# Side-chain changes in a minibinder against a peptide ABC transporter substrate-binding protein

The starting design was a 74-residue helical minibinder, modelled against a peptide ABC transporter substrate-binding protein from Gammaproteobacteria (possibly one domain of it).

Target: MEPSREQSMKESDWKKFKIIKEKAIERFCTQTLEEFGQIISNSEEHVHNRYLQLYKQVQDRNKEMALIFDGHSRNNAWCQLIAMRTRGLADESLLAGLSEEFLQQTDPKRFG

Starting design: SEEAEDRRRLYEILKYVIQMLKRQYAAEDAKTGDPEARRRGRELYEAIIKGYRRKLRVLEVEIEEDEREERRRQ

Predicted starting complex, target first:
């Protein structure tokens, strides 16, 4: 007996999605650490203001990471991939391995 | 239910997508000097965001129905 009834996603897309997500998390963290470094090193700002800005930025990026990446079910994959692609976190070469249906359904510019 | 939770998650994700698209448009517009290219970019982003807003409106109705059903069961 399966604990889930989510059977619409192809198994190959799910396996590749998990890899795309792992790489996207790494890319997100890399980008945010670079942003934090820019805040820390910004000599145009007083050090106290840099401290406060950094504190706020870390909090904001942590909330963003939870929104995009929390959840490990196939139900979440489609909306998570839309967010990852919109944010520029999904590796284009890995995206090429997904089915055309999944790519079309998760294209952030499809609704326009 | 699991379906209702998925709808709420999708709603929040689409709101986030709209926010990010607006930021991307602002960044691209700031770098674009050619008036024709700026107009085309604005029209493109407006059309895309309009599509997401339509989906959000549909989800809002469905989420209200989910909440009504949940209250009825309690």
């Amino acid at each position: 007996m399966e604990p889930s009834r989510e059977q619409s996603m192809k198994e190959s897309d799910w396996k590749k999605f998990k890899i795309i997500k792992e790489k996207a998390i790494e890319r997100f963290c890399t980008q945010t650490l670079e942003e934090f470094g820019q805040i820390i090193s910004n000599s145009e700002e007083h050090v106290h203001n840099r401290y406060l800005q950094l504190y706020k930025q870390v909090q904001d990026r942590n909330k963003e990471m939870a929104l995009i990446f929390d959840g490990h079910s196939r139900n979440n994959a489609w909306c998570q991939l839309i967010a990852m692609r919109t944010r520029g976190l999904a590796d284009e070469s890995l995206l090429a391995g997904l089915s055309e249906e999944f790519l079309q359904q998760t294209d952030p510019k499809r609704f326009g | 239910s699991e379906e209702a939770e998925d709808r709420r998650r999708l709603y929040e994700i689409l709101k986030y997508v709209i926010q990010m698209l607006k930021r991307q448009y602002a960044a691209e517009d700031a770098k674009t000097g050619d008036p024709e290219a700026r107009r085309r970019g604005r029209e493109l982003y407006e059309a895309i965001i309009k599509g997401y807003r339509r989906k959000l409106r549909v989800l809002e109705v469905e989420i209200e129905e989910d909440e009504r059903e949940e209250r009825r069961r309690q």

Helix 1 made most of the contacts. Binder Arg9 hydrogen-bonded to the backbone of target Leu67 and Asp70, while binder Ile13, Tyr16, Val17, Leu21 and Gln24 ran along the target's helices. From helix 2, Ile48 and Tyr52 reached the target loop carrying Pro108, Lys109 and Phe111.

All structures and binding outcomes here were computed, and none was measured in an experiment. Each variant was made from the current lead, meaning the best design up to that point.

## Variant 1: Y16L

Versus the starting design, Y16L was predicted to be a much weaker binder. Tyr16 had hydrogen-bonded to target Glu64 and packed against Glu64, Leu67, Ile68 and Ala83. Leucine has neither the hydroxyl nor the broad ring, which may explain why the variant could not be placed reliably.

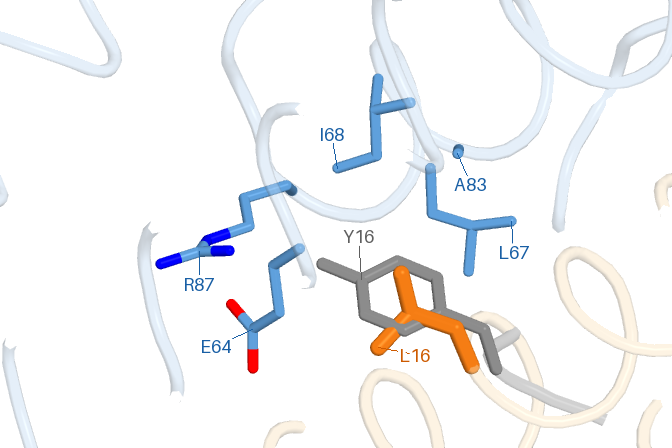
Y16L, with the old side chain in gray, the new one in orange, and target Glu64, Leu67, Ile68, Ala83 and Arg87 in blue. Here and below, any dashes link polar atoms that lie close in one sampled model; the description keeps to bonds found in a majority of the models.

## Variant 2: I13Y

For I13Y, the prediction was far looser binding than the current lead. Ile13 had rested on target Leu67 and Cys79, a hydrophobic patch suited to a compact aliphatic side chain. Tyrosine gave no trustworthy pose, possibly because it was too bulky.

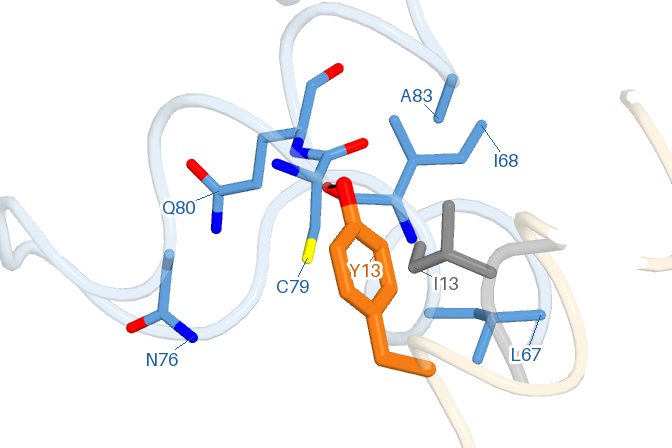
I13Y beside target residues including Leu67, Cys79 and Gln80.

## Variant 3: I13W

The I13W variant showed greatly reduced predicted binding. Isoleucine's fit against target Leu67 and Cys79 gave way to an uncertain placement. Tryptophan is largely hydrophobic, so size or shape seemed the likelier problem for both aromatics.

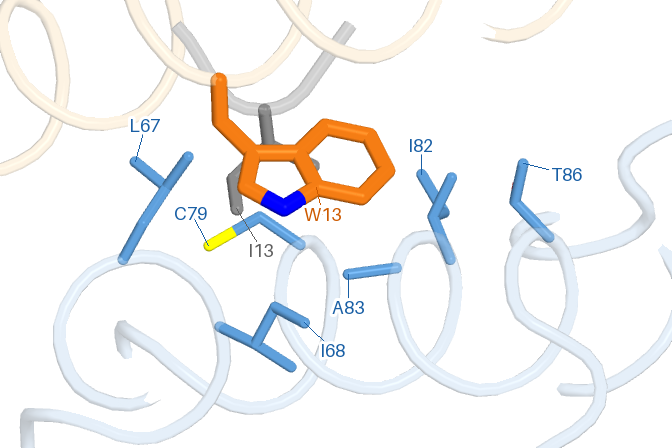
I13W with target residues including Leu67, Cys79 and Ile82.

## Variant 4: Y16H

Against the current lead, Y16H was computed to be the weaker binder. Its pose was unresolved. Histidine is aromatic and can hydrogen-bond, but it may be too short to reach target Glu64 while covering Leu67 and Ile68 as tyrosine had.

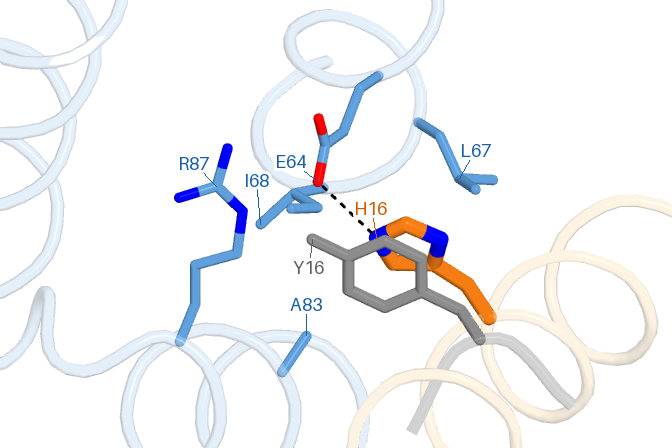
Y16H among target Glu64, Leu67, Ile68, Ala83 and Arg87.

## Variant 5: M20L

M20L came out as likely tighter than the current lead in the prediction. Met20, on helix 1, had only grazed target Thr86 and Arg87, whereas leucine settled against both. Its branched, less flexible side chain plausibly fitted the threonine methyl and the arginine's aliphatic stem better.

M20L was carried forward. In this new lead, binder Tyr16 also hydrogen-bonded to target Arg87.

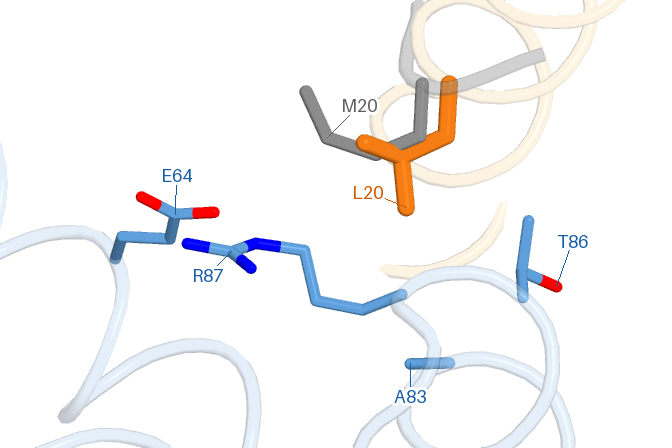
M20L next to target Glu64, Ala83, Thr86 and Arg87.

## Variant 6: Y16I

Y16I showed sharply reduced predicted binding relative to the M20L lead. Isoleucine cannot reproduce tyrosine's hydrogen bonds to target Glu64 and Arg87, and its branched shape was probably a poor substitute for a flat ring. No dependable complex emerged.

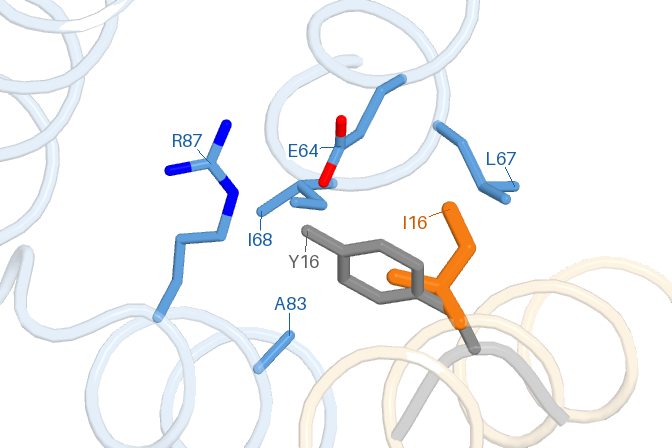
Y16I with target Glu64, Leu67, Ile68, Ala83 and Arg87.

## Variant 7: L21Y

Compared with the current lead, L21Y was expected to bind much more weakly. Leu21, on helix 1, had leaned on target Thr86. A longer, rigid ring may have crowded that spot, although the pose was too uncertain to confirm a clash.

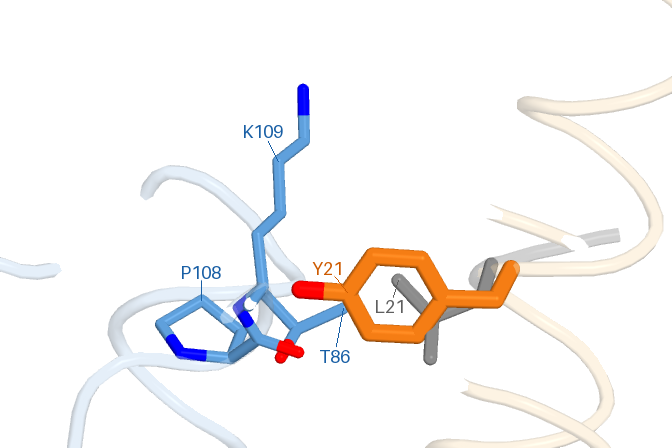
L21Y laid onto the earlier design's pose, with target Thr86, Pro108 and Lys109.

## Variant 8: Y52F

The computed outcome for Y52F was far looser binding than the current lead. Tyr52 had hydrogen-bonded to the backbone of target Pro108 and lain against Phe111. Phenylalanine removes only the hydroxyl, yet the variant had no convincing placement, suggesting that this group helped hold helix 2 against the loop.

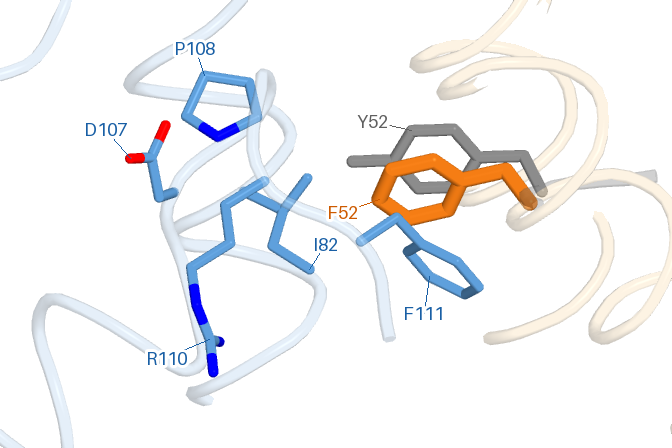
Y52F overlaid on the earlier design's pose, with target residues including Ile82, Pro108 and Phe111.

## Variant 9: Y16L with M20L in place

On the M20L lead, Y16L showed reduced predicted binding. Leucine still touched target Glu64, Leu67 and Ile68, but lost the Ala83 contact and the hydrogen bonds to Glu64 and Arg87. Elsewhere, binder Glu12 picked up target Leu67, while binder Arg23 came near target Arg61 and Arg87, a potentially repulsive grouping of positive charges. The remaining packing apparently could not compensate.

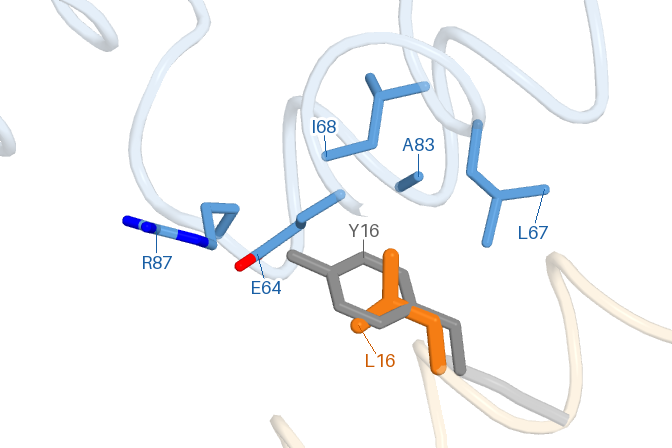
Y16L facing target Glu64, Leu67, Ile68, Ala83 and Arg87.

## Variant 10: Y52L

Versus the current lead, Y52L was predicted to be the weaker binder. Leucine kept contact with target Phe111 but could not bond to the Pro108 backbone, and binder Tyr45 lost its hydrogen bond to target Lys109. Binder Glu2 gained a hydrogen bond to target Asn75, and binder Val17 met target Thr86, but these seemingly did not offset the losses at the loop.

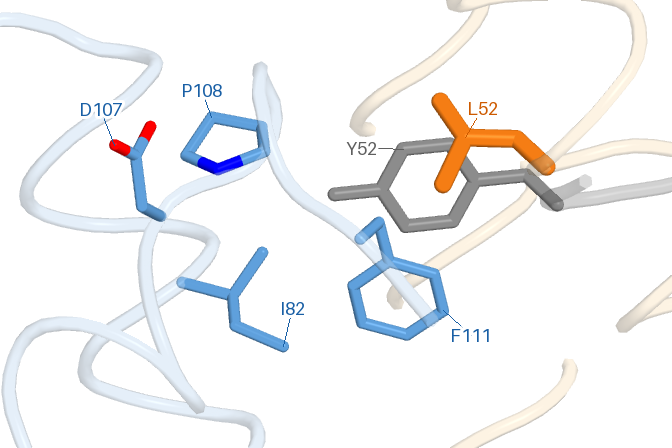
Y52L near target Ile82, Asp107, Pro108 and Phe111.

## Variant 11: Y16D

Y16D was modelled as far looser than the current lead, with no reliable pose. Aspartate removed the ring that had covered target Leu67 and Ile68, and would put a negative charge near Glu64. Either could have contributed.

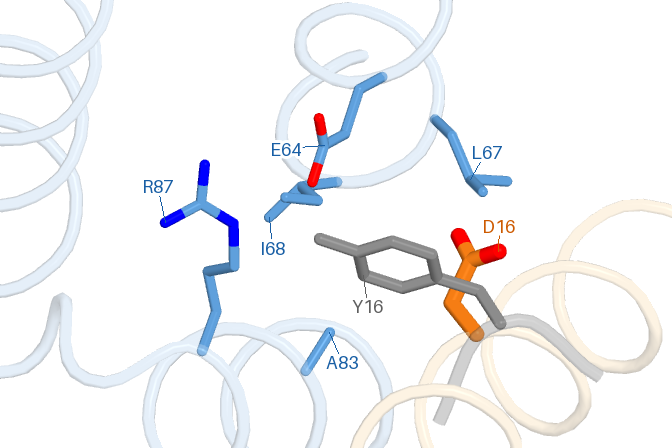
Y16D superposed on the earlier design's pose, with target residues including Glu64, Leu67 and Arg87.

## Variant 12: Y16H with M20L in place

Y16H showed greatly reduced predicted binding against the current lead. Its contacts could not be assigned with confidence. The smaller ring presumably could not link target Glu64 and Arg87 as tyrosine had.

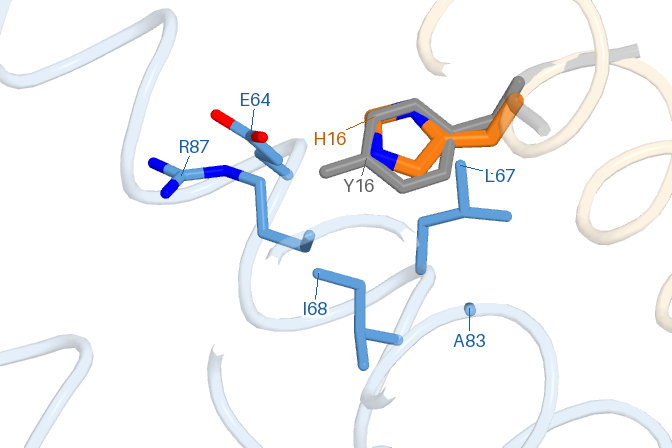
Y16H laid onto the earlier design's pose, with target residues including Glu64, Ile68 and Arg87.

## Variant 13: K55L

Next to the current lead, K55L was computed to be a much weaker binder. Lys55, on helix 2, had lain against target Phe111, and the leucine variant had no settled position. Lysine can offer an aromatic ring both a flexible hydrocarbon stem and a positive charge, but that contact alone did not explain so large a drop.

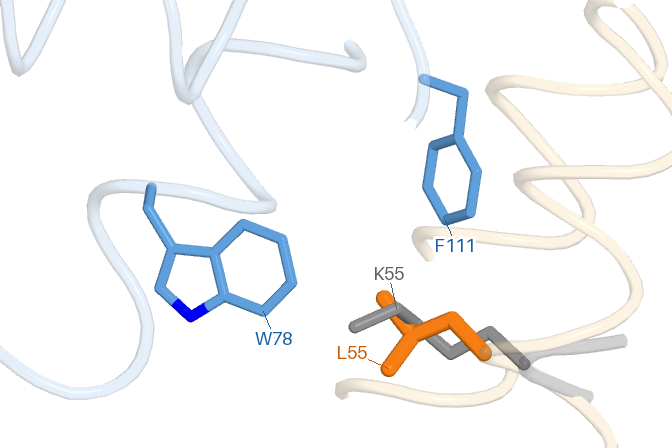
K55L overlaid on the earlier design's pose, beside target Trp78 and Phe111.

## Variant 14: Y52Q

For Y52Q, the prediction was looser binding than the current lead. Glutamine preserved the hydrogen bond to the target's Pro108 backbone but gave up Phe111. Binder Tyr45 also lost its bond to target Lys109, while binder Val17 gained contact with target Thr86.

Together, the changes at binder position 52 suggested that both packing and hydrogen bonding mattered. The contacts did not reveal why phenylalanine fared worse than leucine.

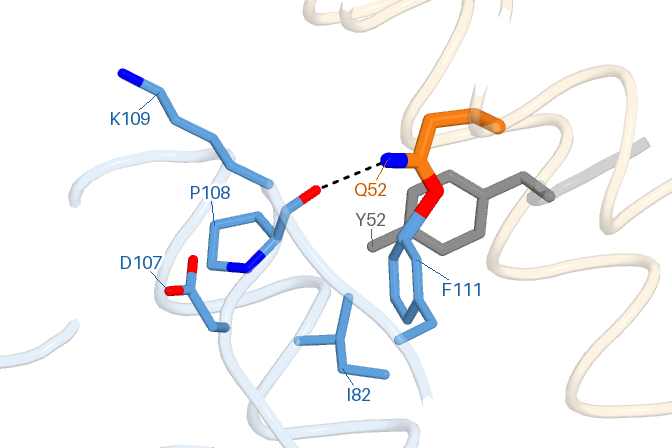
Y52Q with target residues including Pro108, Lys109 and Phe111.

## Variant 15: L20P

The L20P variant showed a steep fall in predicted binding. Leucine had sat against target Thr86 and Arg87, and proline left no credible arrangement. Lacking a backbone amide hydrogen, it probably disrupted helix 1 in the middle of the binding face.

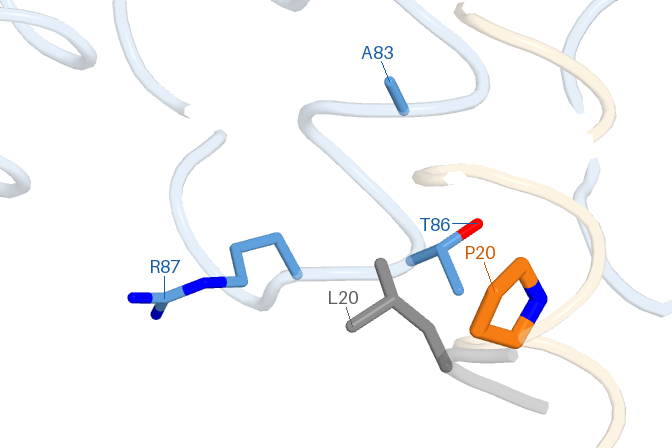
L20P superposed on the earlier design's pose, with target Ala83, Thr86 and Arg87.

## Variant 16: I13V

Versus the current lead, I13V was predicted to be about as good a binder. Valine, one carbon smaller, kept the contacts with target Leu67 and Cys79, consistent with a preference for compact, branched side chains. The lead retained Ile13.

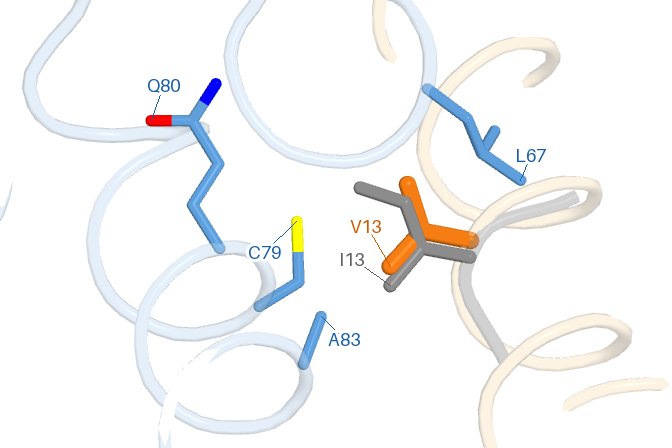
I13V against target Leu67, Cys79, Gln80 and Ala83.

## Variant 17: K55Y

K55Y came out far looser than the current lead in the modelling. Tyrosine could in principle stack on target Phe111, where lysine had rested, but no well-defined complex supported that. As with leucine, losing lysine's charge or flexibility may have mattered.

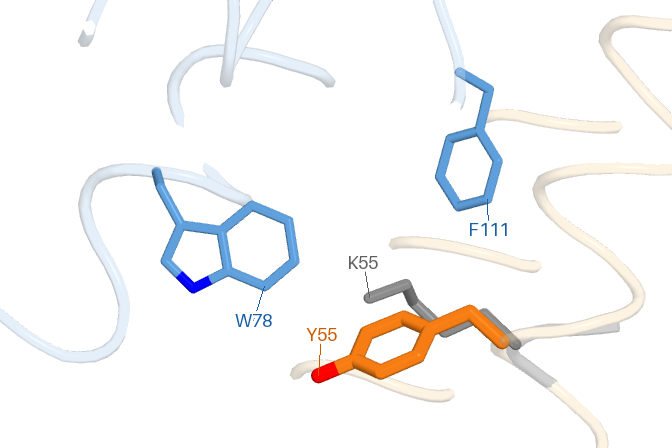
K55Y laid onto the earlier design's pose, with target Trp78 and Phe111.

## Variant 18: R9Q

The R9Q variant showed greatly improved predicted binding. In the current lead, Arg9 had simply rested against target Asn76. Glutamine hydrogen-bonded to both Asn76 and the backbone of target Asp70. Its shorter, neutral side chain can donate and accept hydrogen bonds, which plausibly suited this polar loop.

Elsewhere, the backbone of binder Asp6 gained a hydrogen bond to target Asn76, and binder Tyr52 reached target Ile82, hinting at closer seating overall. R9Q was kept.

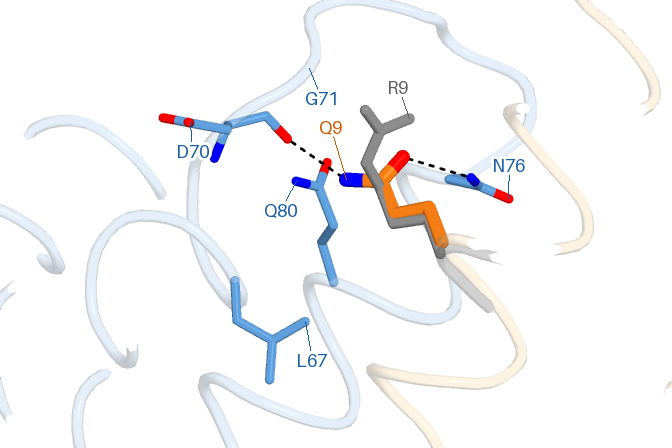
R9Q among target residues including Asp70, Gly71 and Asn76.

## The final design: R9Q/M20L

The best design overall was R9Q/M20L. It was predicted to bind far better than the start, and its interface was modelled with confidence.

Final design: SEEAEDRRQLYEILKYVIQLLKRQYAAEDAKTGDPEARRRGRELYEAIIKGYRRKLRVLEVEIEEDEREERRRQ

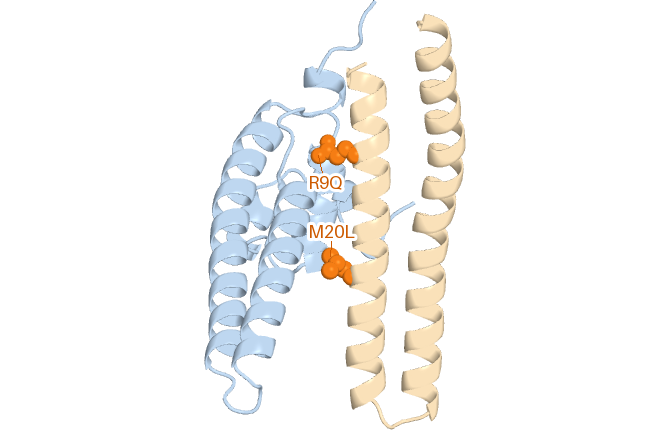
The whole final complex, with the target in pale blue, the binder in pale orange and the R9Q/M20L side chains as orange spheres.

## What this target wants from a binder

Along binder helix 1, the predictions favored glutamine at position 9 for the target's Asp70 to Asn76 loop, isoleucine or valine at 13 for Leu67 and Cys79, and leucines at 20 and 21 around Thr86. Tyrosine at 16, covering a hydrophobic patch while bonding to target Glu64 and Arg87, outperformed every replacement tried.

On helix 2, they favored tyrosine at 52, which engaged both the Pro108 backbone and Phe111 of the target, and lysine at 55 beside that same ring. Binder Leu10, Leu14, Val17, Gln24, Tyr45 and Ile48 also made contacts, but were never varied.

The predictions argued against large aromatics at binder position 13, tyrosine at 21, proline at 20, leucine or tyrosine at 55, and replacing Tyr16 or Tyr52 with a side chain that offered only packing or only hydrogen bonding.